# Reading a binder interface on a PRC-barrel domain, change by change

The most distinctive feature of this site is a phenylalanine on a β-strand, with methionines and valines close by. It belongs to the PRC-barrel domain-containing protein of *Pseudomonas boanensis*, and the binder is a 92-residue minibinder. Structures and outcomes alike are computed, by comparing how a prediction model rates each interface; nothing here was measured.

Target sequence: MARDYTDGRYKVYLGRTAGAPRVGRIDGDEFVRSDSNQLLYRLEGKDVYDMSGEHVGEIMDAGDFAMVVKRSPTSIDCILVFVPE

Starting binder: RRRRVYFEFRALGERRRVEVDGRTVRRLARRFERFLKKIRRRLERLGPEEARFARAEALLYIELFEYNVARGDVAGPRAVIRSLERLLRALR

A model of the two together, with the target as the first chain:
């Protein structure tokens, strides 16, 4: 069973690791919010969209954290990282 | 009579096996294994937090390589190796 990242609290980093800039948080719902409570992204199942509706990537469960990756047949770009609070 | 040829390689300390079609794909699999060994060594020098993110990303590349080898072309596995090389450079 895949982890439900809308049920819990997560720090959200824009990049490949938790060393990347922290841009916001998930706090018990389907939105990634900035520190000023602006909606940044929306989670829908395994997919992540920005607020214009563009697909950002797919959530890949990596144990106790997640990577949001944009895939091609031959490459993987890690766009966001979700780390439990 | 068609023989299936398998190439066994080590990926981050684990054995993996891919069905290869021809000498070129086998050479690419060996090259891929070499980059994974370099990544493993780099991970040993990182702090544990940073290493776990890089390891997770490397595991995705292993799956991607296996997927591309199974498709039976040469261009796919070669492109995956280039992508892994970029990851290795990012881990300096």
């Amino acid at each position: 069973m895949a982890r439900d990242y809308t049920d819990g609290r997560y720090k959200v980093y824009l990049g490949r690791t938790a060393g990347a800039p922290r841009v916001g948080r998930i706090d018990g719902d389907e939105f990634v919010r900035s520190d000023s409570n602006q909606l940044l992204y929306r989670l829908e199942g395994k997919d992540v969209y920005d607020m214009s509706g563009e697909h950002v990537g797919e959530i890949m469960d990596a144990g106790d954290f997640a990577m949001v990756v944009k895939r091609s047949p031959t490459s993987i770009d890690c766009i966001l990282v979700f780390v439990p609070e | 009579r068609r023989r299936r040829v398998y190439f066994e390689f080590r990926a981050l300390g684990e054995r993996r096996r891919v069905e290869v079609d021809g000498r070129t794909v086998r050479r690419l699999a060996r090259r891929f294994e070499r980059f994974l060994k370099k990544i493993r060594r780099r991970l040993e020098r990182l702090g544990p937090e940073e290493a776990r993110f890089a390891r997770a990303e490397a595991l995705l590349y292993i799956e991607l390589f296996e997927y591309n080898v199974a498709r039976g072309d040469v261009a796919g596995p070669r492109a995956v190796i280039r992508s892994l090389e970029r990851l290795l450079r990012a881990l300096r």

The greasy part of the site is the target's Phe65, Met67, Ile76, Val81 and Val83. Around it lie Arg16 and Asp64, which are charged, and a polar stretch from Pro73 to Ser75. Binder helix 2 crosses the greasy part with Phe53 at its center, while helix 3 lies over target Thr74. Each variant below is built on the incumbent, the best design so far.

## 1. Helix 2, positions 52 to 68

Arg52Phe/Phe53Trp/Tyr61Arg/Asn68Ser is predicted to be severely damaging, so the incumbent stays. Before the change, binder Arg52 pairs with target Asp64, Phe53 fills the pocket formed by Thr17, Ala18, Phe65, Val81 and Val83, and Tyr61 and Asn68 hydrogen-bond to the target's backbone. The model finds no reliable placement for the variant. Losing the charge at 52 and adding one at 61, beside target Ile76, probably both hurt.

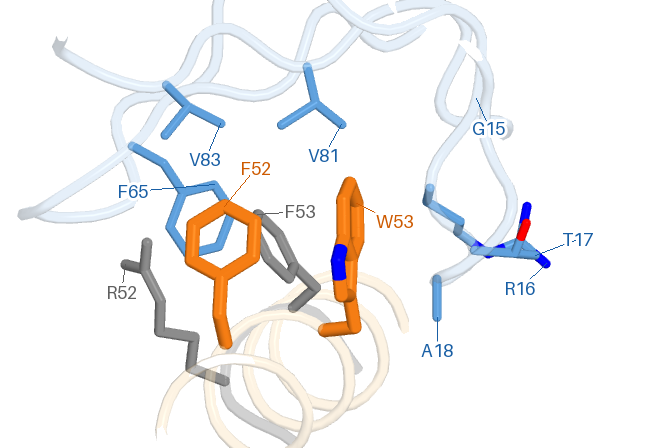
Arg52Phe and Phe53Trp near target Arg16, Phe65, Val81 and Val83, with the old side chains in gray, the new ones in orange and the target in blue. Throughout, dashed lines are the polar contacts of just the one model drawn; the text counts only contacts that most of the models share.

## 2. Helix 3, positions 79 to 90

Ala79Asn/Ser83Thr/Leu87Met/Ala90Leu is expected to hurt, and it is not carried forward. In the incumbent, binder Ala79 rests on target Thr74 and Ser83 hydrogen-bonds to that residue's backbone; Leu87 and Ala90 only graze Arg16. The variant's pose is too uncertain to read. Threonine keeps serine's hydroxyl, so added bulk in a close-fitting spot is a likelier problem than lost polarity.

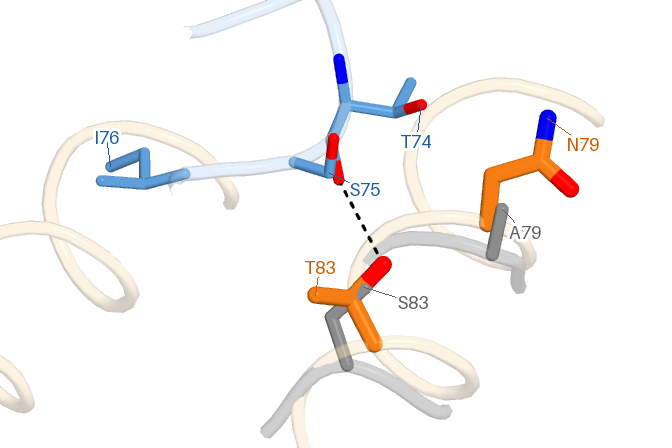
Ala79Asn and Ser83Thr beside target Thr74, Ser75 and Ile76.

## 3. Positions 61, 67, 68 and 90

With Tyr61Phe/Tyr67Arg/Asn68Leu/Ala90Ile, the modelled interaction gets weaker, and the incumbent holds. Phe61 still covers target Ile76 but loses the hydrogen bond to its backbone, and Leu68 loses the one to Pro73. Arg67 sits near target Arg71, a like charge. Ile90 does gain contact with Arg16, and the whole pose shifts. The missing polar contacts plausibly outweigh that gain.

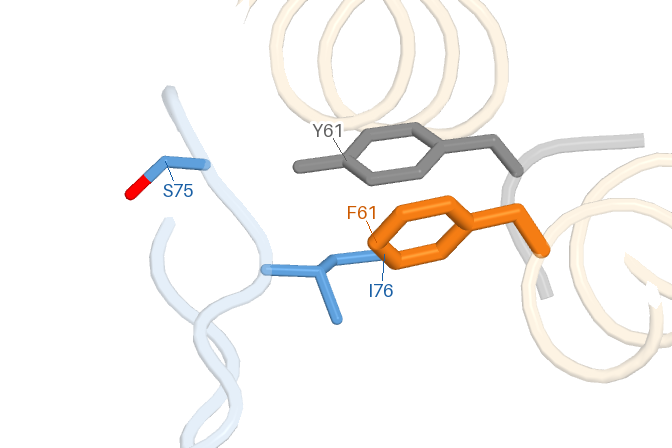
Tyr61Phe against target Ser75 and Ile76.

## 4. Positions 61, 76, 80 and 87

Tyr61Met/Gly76Ala/Val80Arg/Leu87Trp brings a large predicted loss and is dropped. Binder Tyr61 had both covered target Ile76 and bonded to its backbone, while Val80 lay on Thr74. No dependable pose emerges for the variant. Methionine can offer grease but not tyrosine's hydroxyl, which may be part of the trouble; the four changes can't be separated.

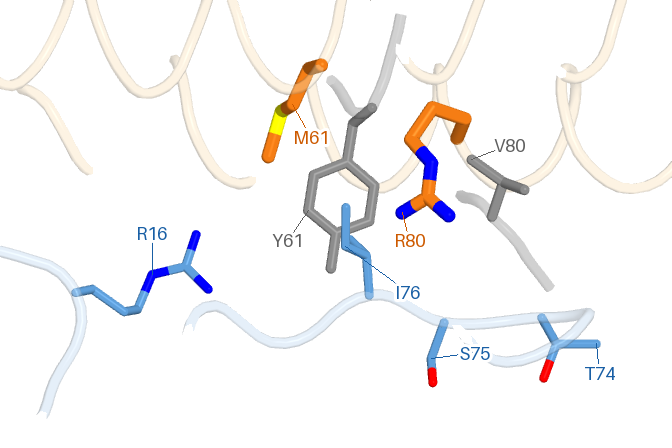
Tyr61Met and Val80Arg near target Arg16, Thr74, Ser75 and Ile76.

## 5. Positions 53, 64, 67 and 80

Phe53Ile/Leu64Phe/Tyr67Ile/Val80Asp is predicted to be highly damaging, leaving the incumbent in place. Phe53 is the central greasy contact, and binder Leu64 covers the target from Pro73 to Ile76. The variant has no trustworthy placement. Isoleucine is smaller than phenylalanine and lacks its ring, so it probably fills the pocket around target Phe65 less well.

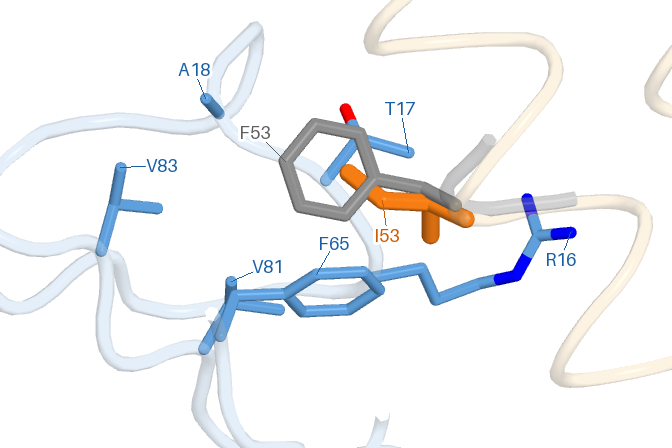
Phe53Ile, laid onto the earlier design's pose, near target Thr17, Ala18, Phe65, Val81 and Val83.

## 6. Positions 68 and 90

Asn68His/Ala90Arg is expected to hurt badly, and neither change is kept. Binder Asn68 had hydrogen-bonded to the backbone of target Pro73, and Ala90 had lightly touched Arg16. The model is unsure where this variant sits, so the contacts don't explain the loss. Histidine can also hydrogen-bond, and arginine at 90 brings a like charge toward target Arg16.

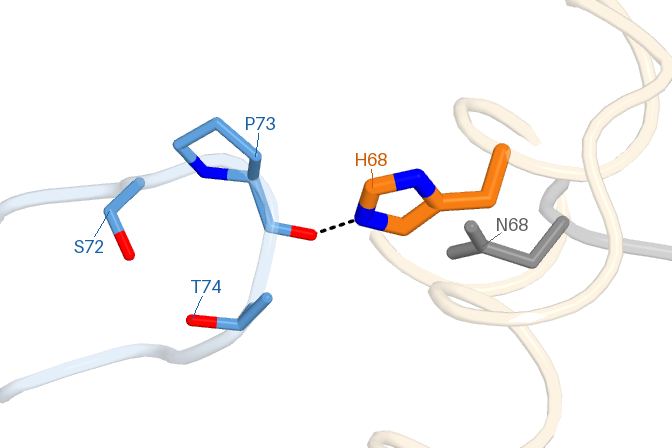
Asn68His beside target Ser72, Pro73 and Thr74.

## 7. Positions 57, 68, 76 and 90

For Glu57Tyr/Asn68Met/Gly76Ala/Ala90Lys, the model predicts a steep loss, and the incumbent remains. Binder Glu57 had formed a salt bridge with target Arg16, and Asn68 its bond to Pro73. The new pose can't be relied on. Tyrosine can't replace glutamate's charge, nor methionine asparagine's hydrogen bond, so lost polar pairing is a reasonable guess.

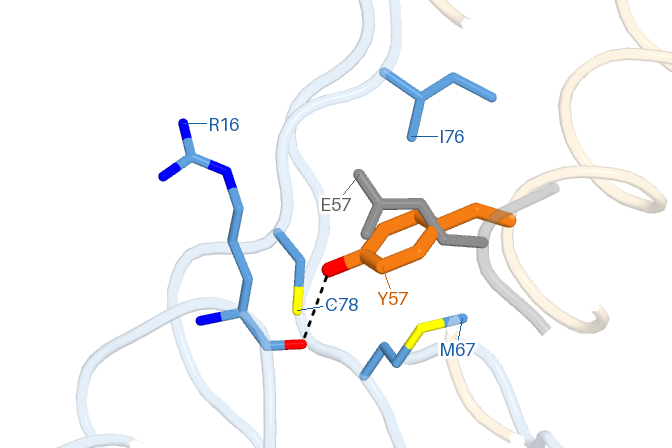
Glu57Tyr near target Arg16, Met67, Ile76 and Cys78.

## 8. Positions 53, 56, 80 and 91

Phe53Tyr/Ala56Leu/Val80Tyr/Leu91Met is predicted to be very damaging and goes no further. Binder Ala56 lies against target Met67, next to the pocket that holds Phe53; Leu91 has no lasting contact with the target. The variant gives no clear pose. Tyrosine puts a hydroxyl into a greasy pocket, and two other changes add bulk, so a poorer fit seems likely.

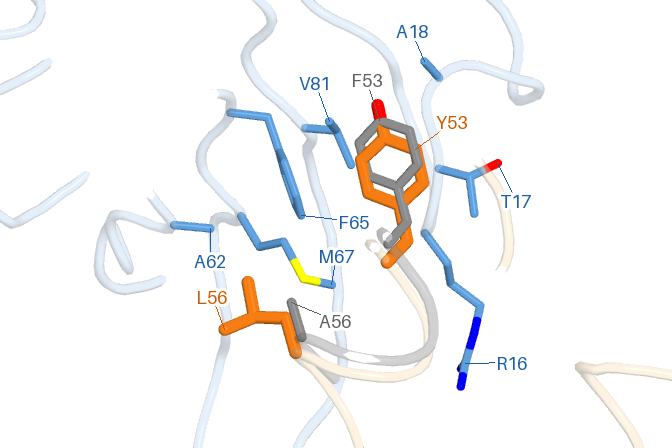
Phe53Tyr and Ala56Leu near target Thr17, Ala18, Phe65, Met67 and Val81.

## 9. Positions 52, 53, 61 and 83

Arg52Leu/Phe53Gln/Tyr61Phe/Ser83Ile weakens the modelled interaction greatly, so the incumbent is retained. The incumbent's Arg52 pairs with target Asp64, Tyr61 bonds to Ile76 and Ser83 to Thr74. The variant's placement is unresolved. It swaps polar groups for greasy ones at those three positions and does the reverse at 53, probably a mismatch throughout.

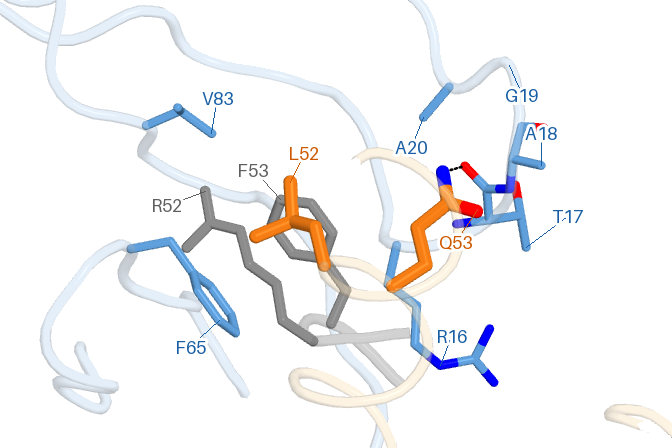
Arg52Leu and Phe53Gln near target Arg16, Thr17, Ala18, Phe65 and Val83.

## 10. Positions 76 and 83

Gly76His/Ser83Trp carries a heavy predicted penalty, and the incumbent is unchanged. Binder Gly76 just reaches target Thr74, and Ser83 hydrogen-bonds to the same residue's backbone. No firm pose comes out for the variant. Both replacements are far larger than the originals, so crowding against Thr74 is the simplest inference.

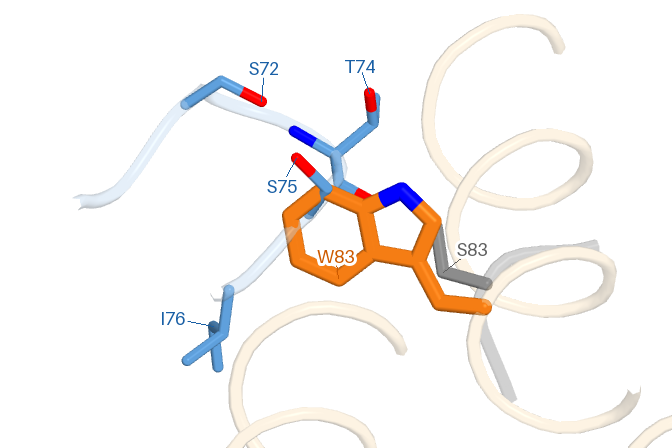
Ser83Trp, laid onto the earlier design's pose, near target Ser72, Thr74, Ser75 and Ile76.

## 11. Positions 52 and 80

Arg52Ile/Val80Ser is predicted to be tolerated, with no real gain, so the incumbent stays. Ile52 gives up the salt bridge with target Asp64 but covers both Phe65 and Val83. Ser80 loses its hold on Thr74. The pose shifts: binder Phe53 leaves Ala18, Phe65 and Val83 for Tyr13, and binder Glu49 pairs with target Lys11. Gains and losses seem to cancel.

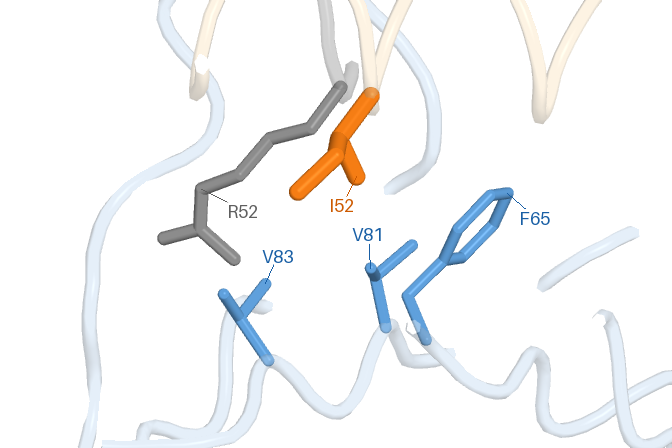
Arg52Ile near target Phe65, Val81 and Val83, with the old binder laid onto the new pose.

## 12. Positions 86 and 90

Arg86Gln/Ala90Arg leaves the prediction about where it was, and the changes are not carried forward. Gln86 loses a marginal touch on target Ser75. Arg90 now lies along target Arg16, more contact than alanine made, but with a like charge close by. Extra contact and charge repulsion may roughly balance.

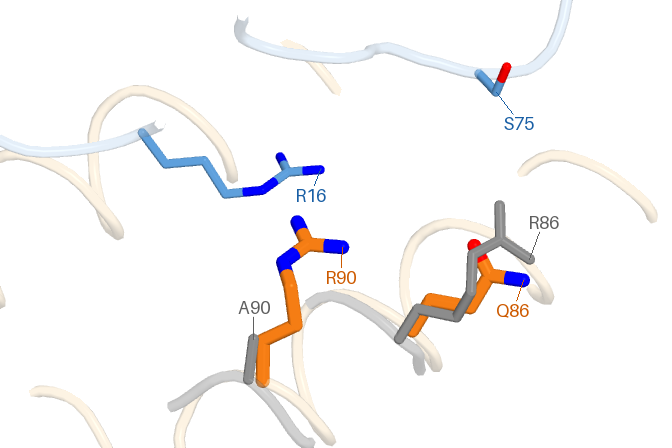
Arg86Gln and Ala90Arg near target Ser75 and Arg16.

## 13. Positions 49, 60, 77 and 90

Glu49Arg/Leu60His/Pro77Ile/Ala90Arg is predicted to be advantageous, and it becomes the new incumbent. His60 touches target Met60 and Ile76, where leucine had touched Met67 and Ile76. Arg90 lies along target Arg16 again; positions 49 and 77 have no steady contact before or after. Binder Glu57 trades its salt bridge with Arg16 for contact with Ile76, and Tyr61 adds Ser75. Phe53 lets go of Val83, and Ala56 of Met67. These mixed contacts don't show which change helps.

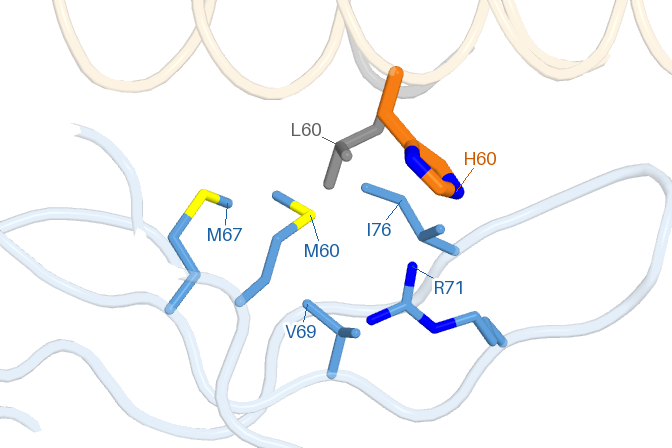
Leu60His near target Met60, Met67 and Ile76.

## 14. Positions 53, 57, 61 and 79

Phe53Trp/Glu57Arg/Tyr61Phe/Ala79Leu is expected to hurt, so the new incumbent stands. The pose is different. Trp53 hydrogen-bonds to the backbone of target Arg16 but loses Phe65 and Val81. Arg57 pairs with target Asp77, and Leu79 spreads over Arg71, Thr74 and Ile76. Phe61, however, hardly meets Ile76 and has no hydroxyl to bond with. The new contacts probably don't repay the lost greasy core.

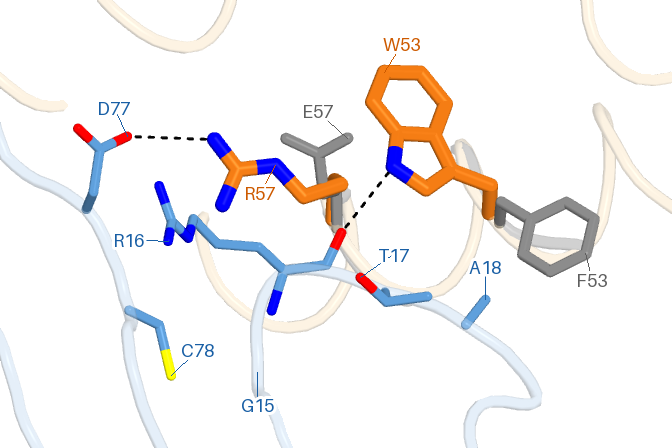
Phe53Trp and Glu57Arg near target Arg16, Thr17, Ala18 and Asp77, with the old binder laid onto the new pose.

## 15. Positions 52, 64, 79 and 83

Arg52Glu/Leu64Tyr/Ala79Val/Ser83Thr is predicted to be severely damaging and is set aside. Binder Arg52 had paired with target Asp64, and Leu64 had covered Pro73, Thr74 and Ser75. The variant's pose is indistinct. Glutamate would set one negative charge against another at Asp64, a likely source of at least some of the harm.

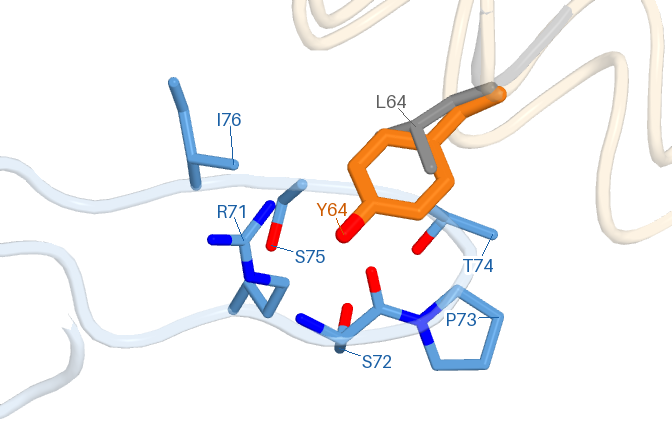
Leu64Tyr, laid onto the earlier design's pose, near target Pro73, Thr74 and Ser75.

## 16. Positions 57, 61, 79 and 83

Glu57Ala/Tyr61Phe/Ala79Lys/Ser83Asp produces a large predicted loss, and the incumbent is kept. Binder Glu57 and Tyr61 had both covered target Ile76, Tyr61 also bonding to its backbone, while Ala79 and Ser83 met Thr74. The model can't place the variant securely. Two new charges near Thr74 and a lost hydroxyl at 61 are plausible causes.

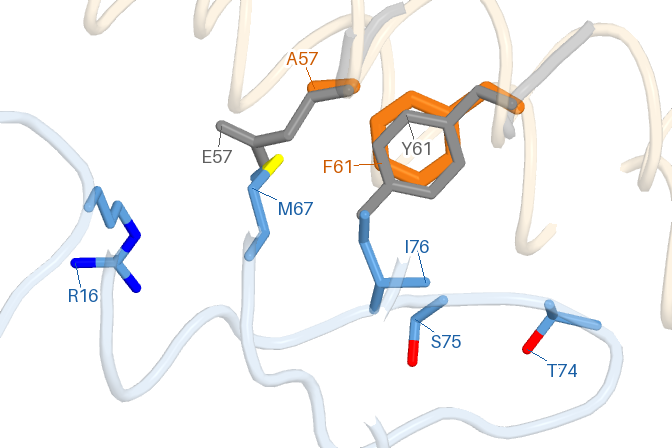
Tyr61Phe and Glu57Ala, laid onto the earlier design's pose, near target Met67, Ser75 and Ile76.

## 17. Positions 21 and 68

Asp21Arg/Asn68His is a large predicted gain, and it replaces the incumbent. His68 keeps the hydrogen bond to the backbone of target Pro73 and adds contact with Thr74, though binder Leu64 loses Ser75. Arg21 touches nothing steadily. The broader reach of histidine's ring may help, but the share owed to each change is unknown.

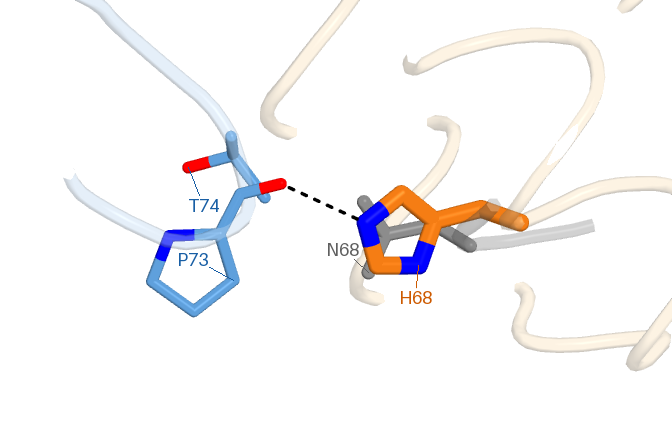
Asn68His beside target Pro73 and Thr74.

This last variant is the overall best, predicted to be far stronger than the starting design.

Final binder: RRRRVYFEFRALGERRRVEVRGRTVRRLARRFERFLKKIRRRLERLGPREARFARAEALHYIELFEYHVARGDVAGIRAVIRSLERLLRRLR

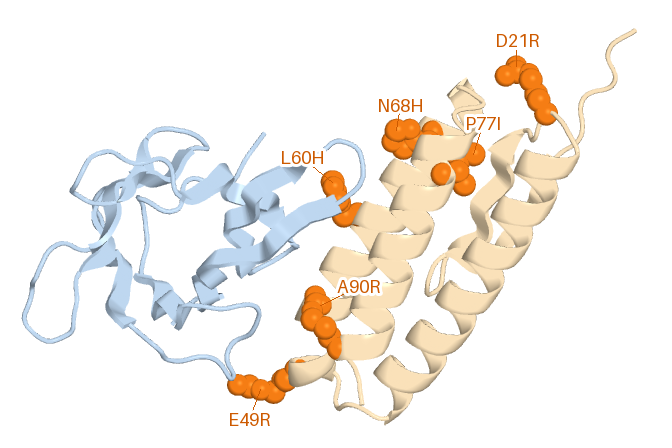
The whole final complex, with the target in pale blue, the binder in pale orange and the side chains that differ from the start as orange spheres.

## What this target wants from a binder

The predictions favor a phenylalanine at binder position 53, set against target Thr17, Ala18, Phe65 and Val81. Tryptophan, tyrosine, isoleucine and glutamine there all came in losing variants, though always with other changes.

Position 61 wants a side chain with both a ring and a hydroxyl: tyrosine covers Ile76 and bonds to its backbone. Phenylalanine, methionine and arginine each appear only in losing variants. Position 68 needs a side chain that can hydrogen-bond to the backbone of Pro73. Histidine does this in the final design, yet it sat in a failed variant on the starting background, so context matters.

On helix 3, small residues suit positions 79 and 83, where alanine and serine meet Thr74; every larger replacement tried came in a losing variant. Leucine at 64 covers Pro73 and Thr74, and neither aromatic substitute fared well. At 52, arginine suits Phe65 and nearby Asp64, isoleucine is tolerated alongside another change, and glutamate is best avoided.

Position 90 is less settled. Arginine lies along Arg16 in the final design despite the like charge, but its results ranged from harmful to helpful depending on its companions. Histidine at 60 and the changes at 21, 49 and 77 arrived in winning groups, so their separate worth remains open.